Antibody Fv variants against Pseudomonadota glutaredoxin

The target was glutaredoxin from Pseudomonadota: MPPLTLYQRDDCHLCDQAVEVLAQTRAGDFESVFIDEDAALEAAYGERVPVLRDALGRELDWPFDRTCVRAWLDAVES

The starting Fv, numbered sequentially along each chain, was: VH: EVQLVQSGAEVKKPGESLKISCKGSGYTFTNLLIGWVRQMPGKGLEWMGIIIPGPNFIRYSPSFQGQVTISADKSITTAYLQWSSLKASDTAMYYCARDLRRKPYAYWGQGTLVTVSS VL: DIVMTQTPLSSPVTLGQPASISCRSSQSLDDGDGYKYLSWLQQRPGQPPRLLIYDASKRASGVPDRFSGSGAGTDFTLKISRVEAEDVGVYYCMQDYELTITFGGGTKVEIK

All structures and binding effects described here were predicted by a model, not measured in experiments.

The first candidate carried heavy Arg102Leu in CDR-H3. The arginine had formed a salt bridge with target Asp74 while lying against the like-charged target Arg70. The candidate came out far ahead in the prediction and became the baseline. Leucine kept the backbone hydrogen bond to target Arg26 and settled against target Leu73, while heavy Arg101 gained contacts with target Pro2 and Leu4. Less repulsion and a better hydrophobic fit probably outweighed the lost salt bridges, including that of light Asp33 to target Arg70.

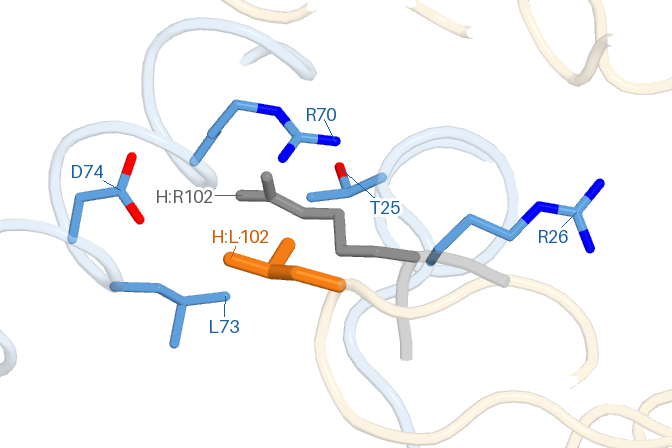
Heavy Arg102Leu, with the old side chain in gray, the new one in orange, and target Arg26, Arg70, Leu73 and Asp74 in blue. Throughout, dashed lines are the polar contacts of just the one model drawn; the text goes by what most predictions agree on, which may be fewer bonds.

Heavy Arg59Tyr in CDR-H2 was next combined with heavy Asp99Tyr in CDR-H3. The original residues had made salt bridges to target Glu20 and Arg26, respectively. The modelled interaction got much weaker. Heavy Tyr59 found no lasting partner, and heavy Tyr99 touched target Arg26 without balancing its charge. Lost charge pairing was the likely cause, though the cost could not be divided between the changes.

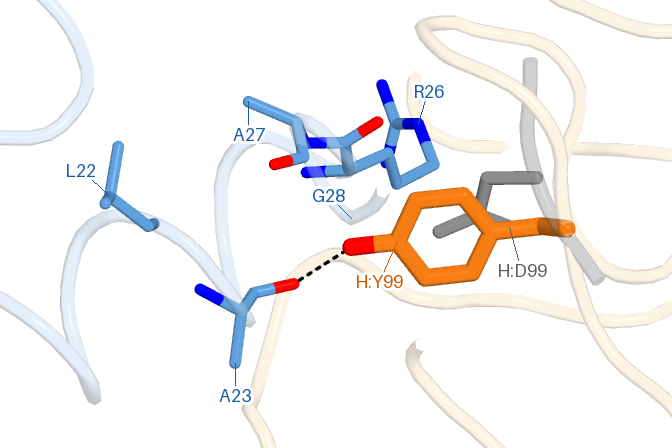
Heavy Asp99Tyr, shown with target Ala23, Arg26 and Ala27.

Heavy Pro55Lys replaced a CDR-H2 proline that had rested on target Val19. It was predicted to be neutral, and the baseline stayed. Lysine hydrogen-bonded to target Gln8 and Ser32, apparently an even trade for the nonpolar contact.

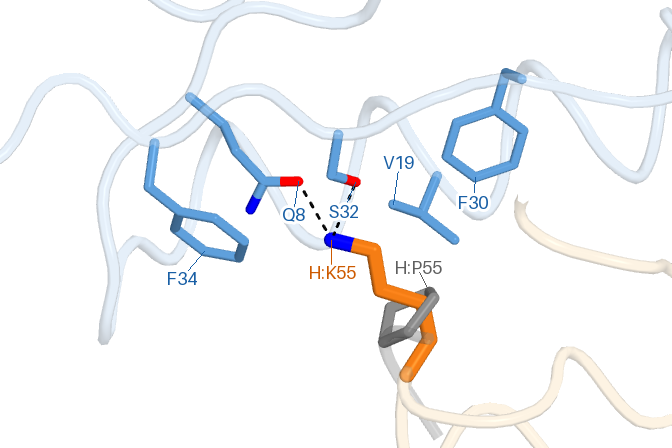
Heavy Pro55Lys, shown with target Gln8, Val19 and Ser32.

Another candidate paired light Tyr35Arg in CDR-L1 with light Tyr97Asp in CDR-L3. Light Tyr35 had leaned on target Arg70, and the backbone of light Tyr97 had hydrogen-bonded to target Arg66. The pair underperformed in silico. New salt bridges did appear, including light Arg35 to target Asp74 and light Asp97 to target Arg66. However, a positive charge again sat close to target Arg70, which may have outweighed those gains.

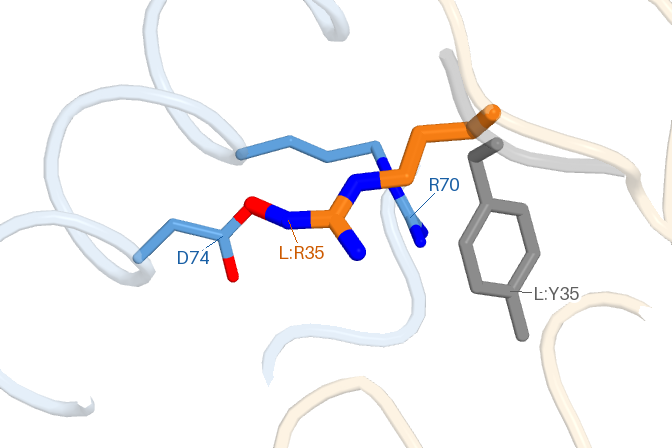
Light Tyr35Arg, shown with target Arg70 and Asp74.

Heavy Thr28Ser in CDR-H1 came with heavy Arg101Gln in CDR-H3. The threonine had lacked a stable contact, whereas the arginine had touched target Met1, Leu4, Ala27 and Leu73 and hydrogen-bonded to the backbone of target Pro2. This candidate was inferior by the score. Serine only grazed the target. Glutamine held on to target Ala27 and Leu73 but lost the N-terminal contacts, suggesting that arginine's reach mattered, although that change was not tested alone.

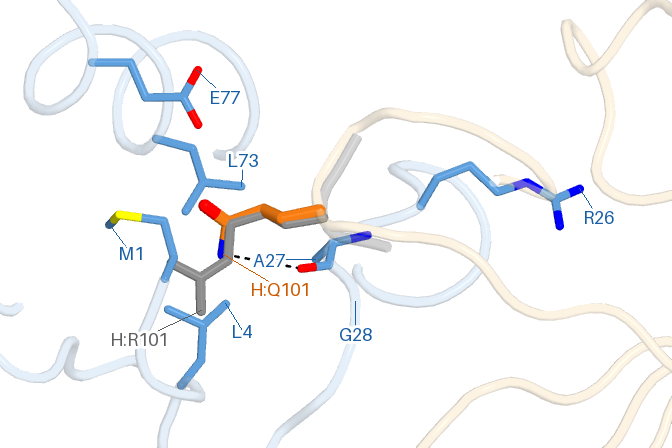
Heavy Arg101Gln, shown with target Met1, Leu4, Ala27 and Leu73.

Heavy Leu33Phe in CDR-H1 was tried with light Tyr97Val. The leucine had contacted target Ala23, and the tyrosine had bonded through its backbone to target Arg66. The combination was predicted to be strongly deleterious. Valine kept the backbone bond and phenylalanine spread across target Leu22, Ala23 and Phe30, while light Asp96 lost its packing against target Arg26. The ring may have crowded the site, but the contacts did not clearly explain so large a loss.

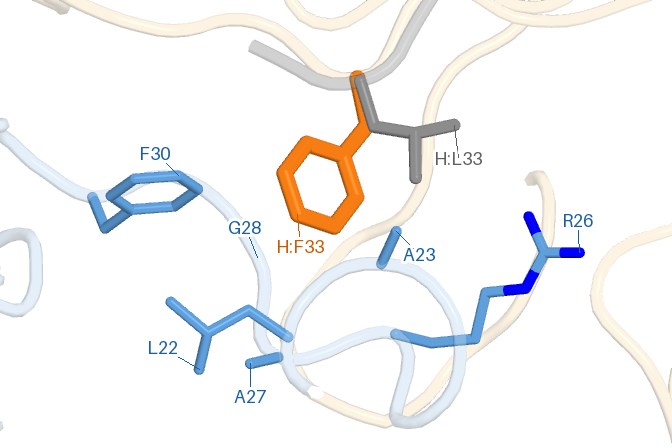
Heavy Leu33Phe, shown with target Leu22, Ala23, Arg26 and Phe30.

Heavy Asp99Leu and the CDR-L1 change light Asp31Glu replaced the salt-bridge partners of target Arg26 and Arg66, respectively. The candidate came out far behind in the prediction. Glutamate preserved its bridge, but leucine offered target Arg26 only nonpolar contact, and heavy Arg101 let go of target Pro2 and Leu4. Together with the earlier tyrosine, this pointed to a need for negative charge at heavy position 99, though neither change was isolated.

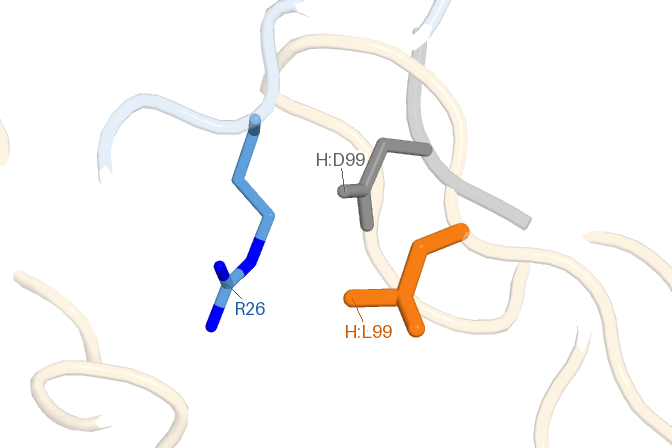
Heavy Asp99Leu, shown with target Arg26.

Light Asp33His in CDR-L1 was joined by light Ile101Trp in CDR-L3. The aspartate had touched target Thr67, and the isoleucine target Arg26. By the score, the result was greatly inferior. Histidine lay against target Arg70, and tryptophan made no persistent contact. Heavy Leu33 and Phe57 also left target Ala23, and heavy Arg98 lost its salt bridge to target Asp29. The bulky indole may have shifted the whole Fv, although histidine could have contributed.

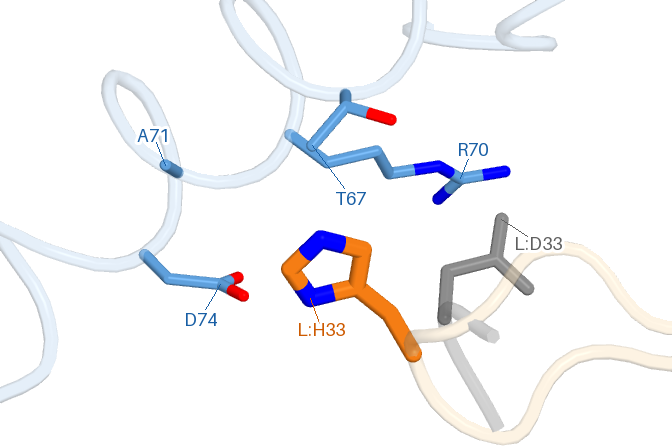
Light Asp33His, shown with target Thr67 and Arg70, with the old binder overlaid on the new pose.

Heavy Leu102Gly removed the side chain that had met target Leu73. The modelled interaction got weaker. The backbone bond to target Arg26 survived, but the Leu73 contact vanished, as did the bond from heavy Arg101 to target Pro2. This suggested that leucine supplied useful packing beyond simply removing arginine's charge.

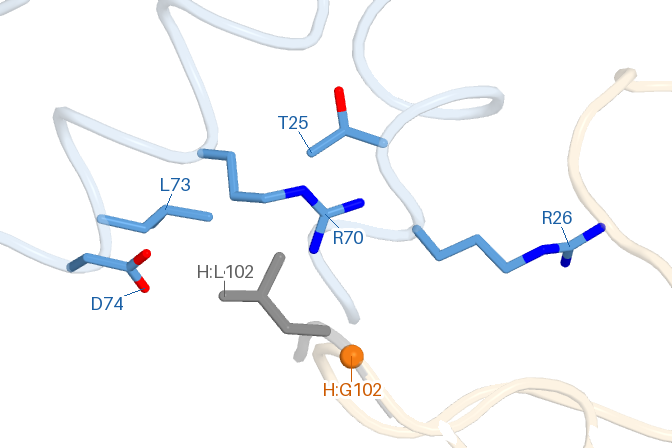
Heavy Leu102Gly, shown with target Arg26, Arg70 and Leu73.

In CDR-H2, heavy Ile52Gln changed a residue that had sat against target Phe30. The prediction put it behind the baseline. Glutamine only brushed target Val19 and Phe30, and its polar amide was probably a poor match for this hydrophobic patch.

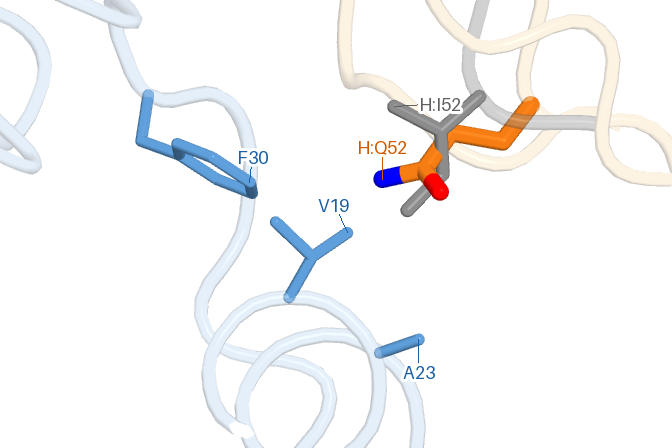
Heavy Ile52Gln, shown with target Val19, Ala23 and Phe30.

Heavy Leu102Val returned to the leucine that had touched target Leu73 and shared a backbone bond with target Arg26. It underperformed by a wide margin in silico. Valine kept neither interaction, and heavy Arg101 and Leu33 lost contacts too. Since even glycine had retained the backbone bond, valine's branching near the main chain may have distorted the loop, besides leaving it short of target Leu73.

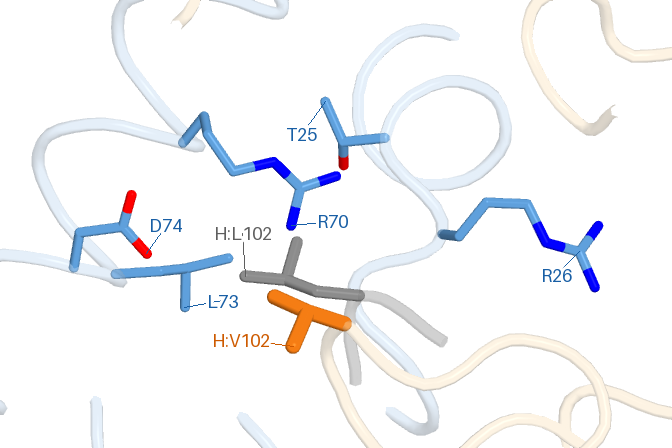
Heavy Leu102Val, shown with target Arg26, Arg70 and Leu73.

Heavy Leu32Gln altered a CDR-H1 residue that had rested against target Asp29. The candidate was about level by the score and was not kept. Glutamine made only faint contact with that aspartate, so the original packing probably contributed little.

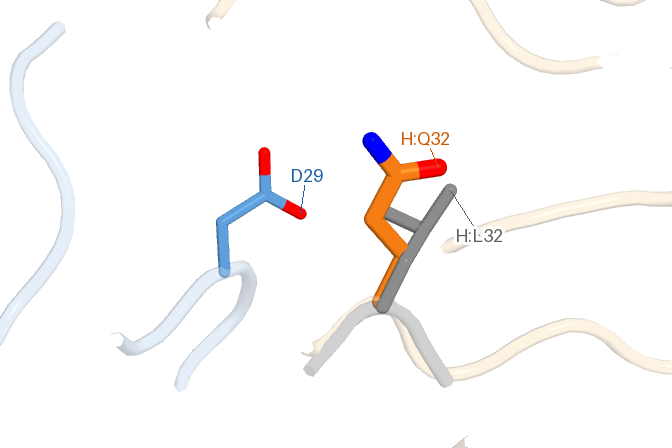
Heavy Leu32Gln, shown with target Asp29.

Light Asp33Lys and light Ile101Asp were made together, at the positions that had touched target Thr67 and Arg26, respectively. The pair was predicted to be beneficial and became the new baseline. Lysine stayed against target Thr67, while the new aspartate formed a salt bridge with target Arg26. Heavy Thr30 and Pro55 also gained contacts, although heavy Asn31 lost a hydrogen bond. Further charge pairing around target Arg26 was a plausible reason, but neither change was tested separately.

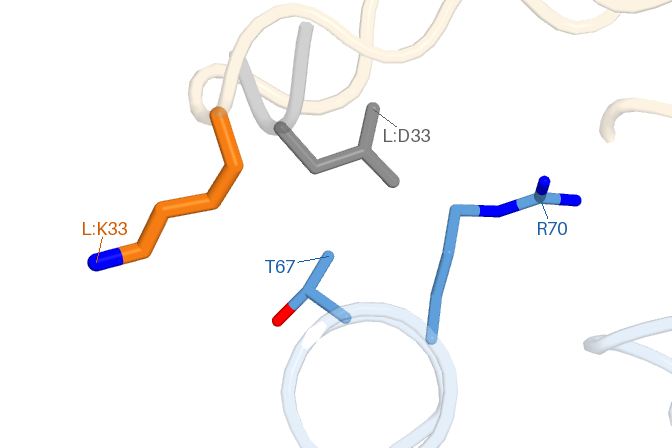
Light Asp33Lys, shown with target Thr67 and Arg70.

On that baseline, light Gly32Glu added a side chain at a CDR-L1 position with no regular target contact. The modelled interaction was essentially unchanged, and glycine stayed. Glutamate reached target Thr67 but also approached target Asp65, so contact and repulsion may have cancelled.

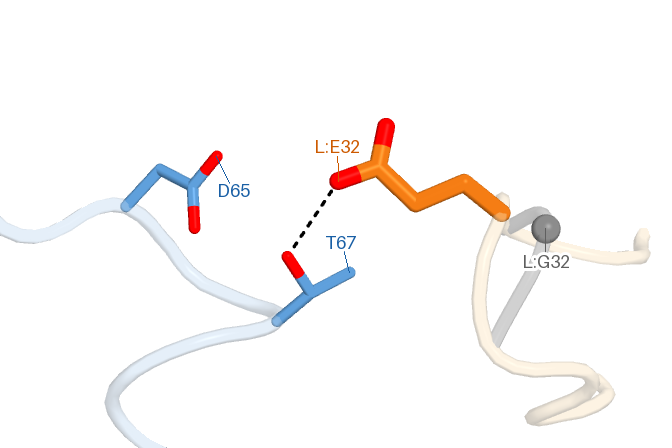
Light Gly32Glu, shown with target Asp65 and Thr67.

Heavy Phe29Tyr added a hydroxyl to a CDR-H1 ring that had not steadily engaged the target. It came out about even in the prediction and was not carried forward. Tyrosine skimmed target Glu31 while heavy Thr30 lost contact with it, consistent with a position peripheral to the interface.

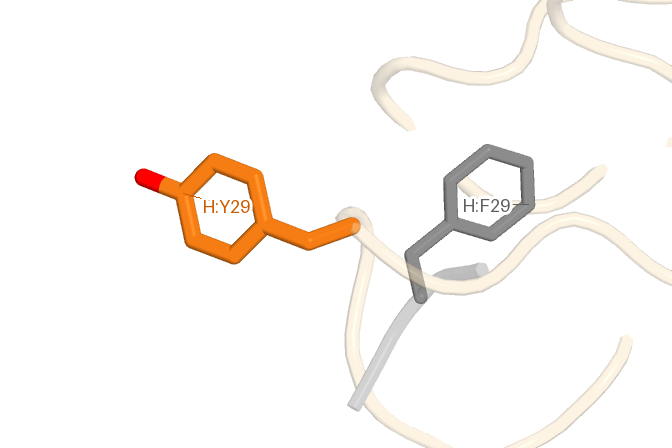
Heavy Phe29Tyr, with the old binder overlaid on the new pose and no target residue near enough to draw.

The best design carried heavy Arg102Leu, light Asp33Lys and light Ile101Asp. It far outperformed the starting Fv in silico, and its interface was predicted with confidence.

Its sequence was: VH: EVQLVQSGAEVKKPGESLKISCKGSGYTFTNLLIGWVRQMPGKGLEWMGIIIPGPNFIRYSPSFQGQVTISADKSITTAYLQWSSLKASDTAMYYCARDLRLKPYAYWGQGTLVTVSS VL: DIVMTQTPLSSPVTLGQPASISCRSSQSLDDGKGYKYLSWLQQRPGQPPRLLIYDASKRASGVPDRFSGSGAGTDFTLKISRVEAEDVGVYYCMQDYELTDTFGGGTKVEIK

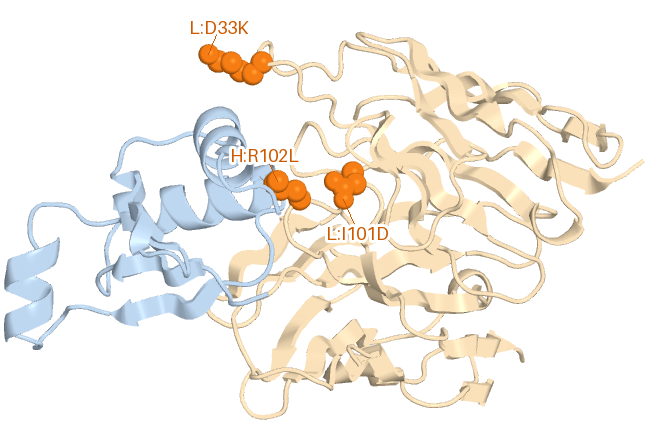
The final complex, with the target in pale blue, the binder in pale orange and side chains that differ from the start as orange spheres.

Overall, the predictions favored a binder that surrounded target Arg26 with acidic side chains, here heavy Asp99, light Asp96 and light Asp101. The clearest preferences from single changes were for leucine at heavy 102, which reached target Leu73 while keeping its backbone bond, and for hydrophobic heavy Ile52 against target Phe30. Paired changes gave less direct support for the long heavy Arg101 near the target's N-terminus and for heavy Arg59 opposite target Glu20. Heavy positions 29, 32 and 55 and light position 32 tolerated the changes tried. The predictions argued against arginine, glycine or valine at heavy 102 and glutamine at heavy 52. More tentatively, they disfavored losing the charge at heavy 99, placing a positive charge directly against target Arg70, and fitting large aromatic rings at heavy 33 or light 101.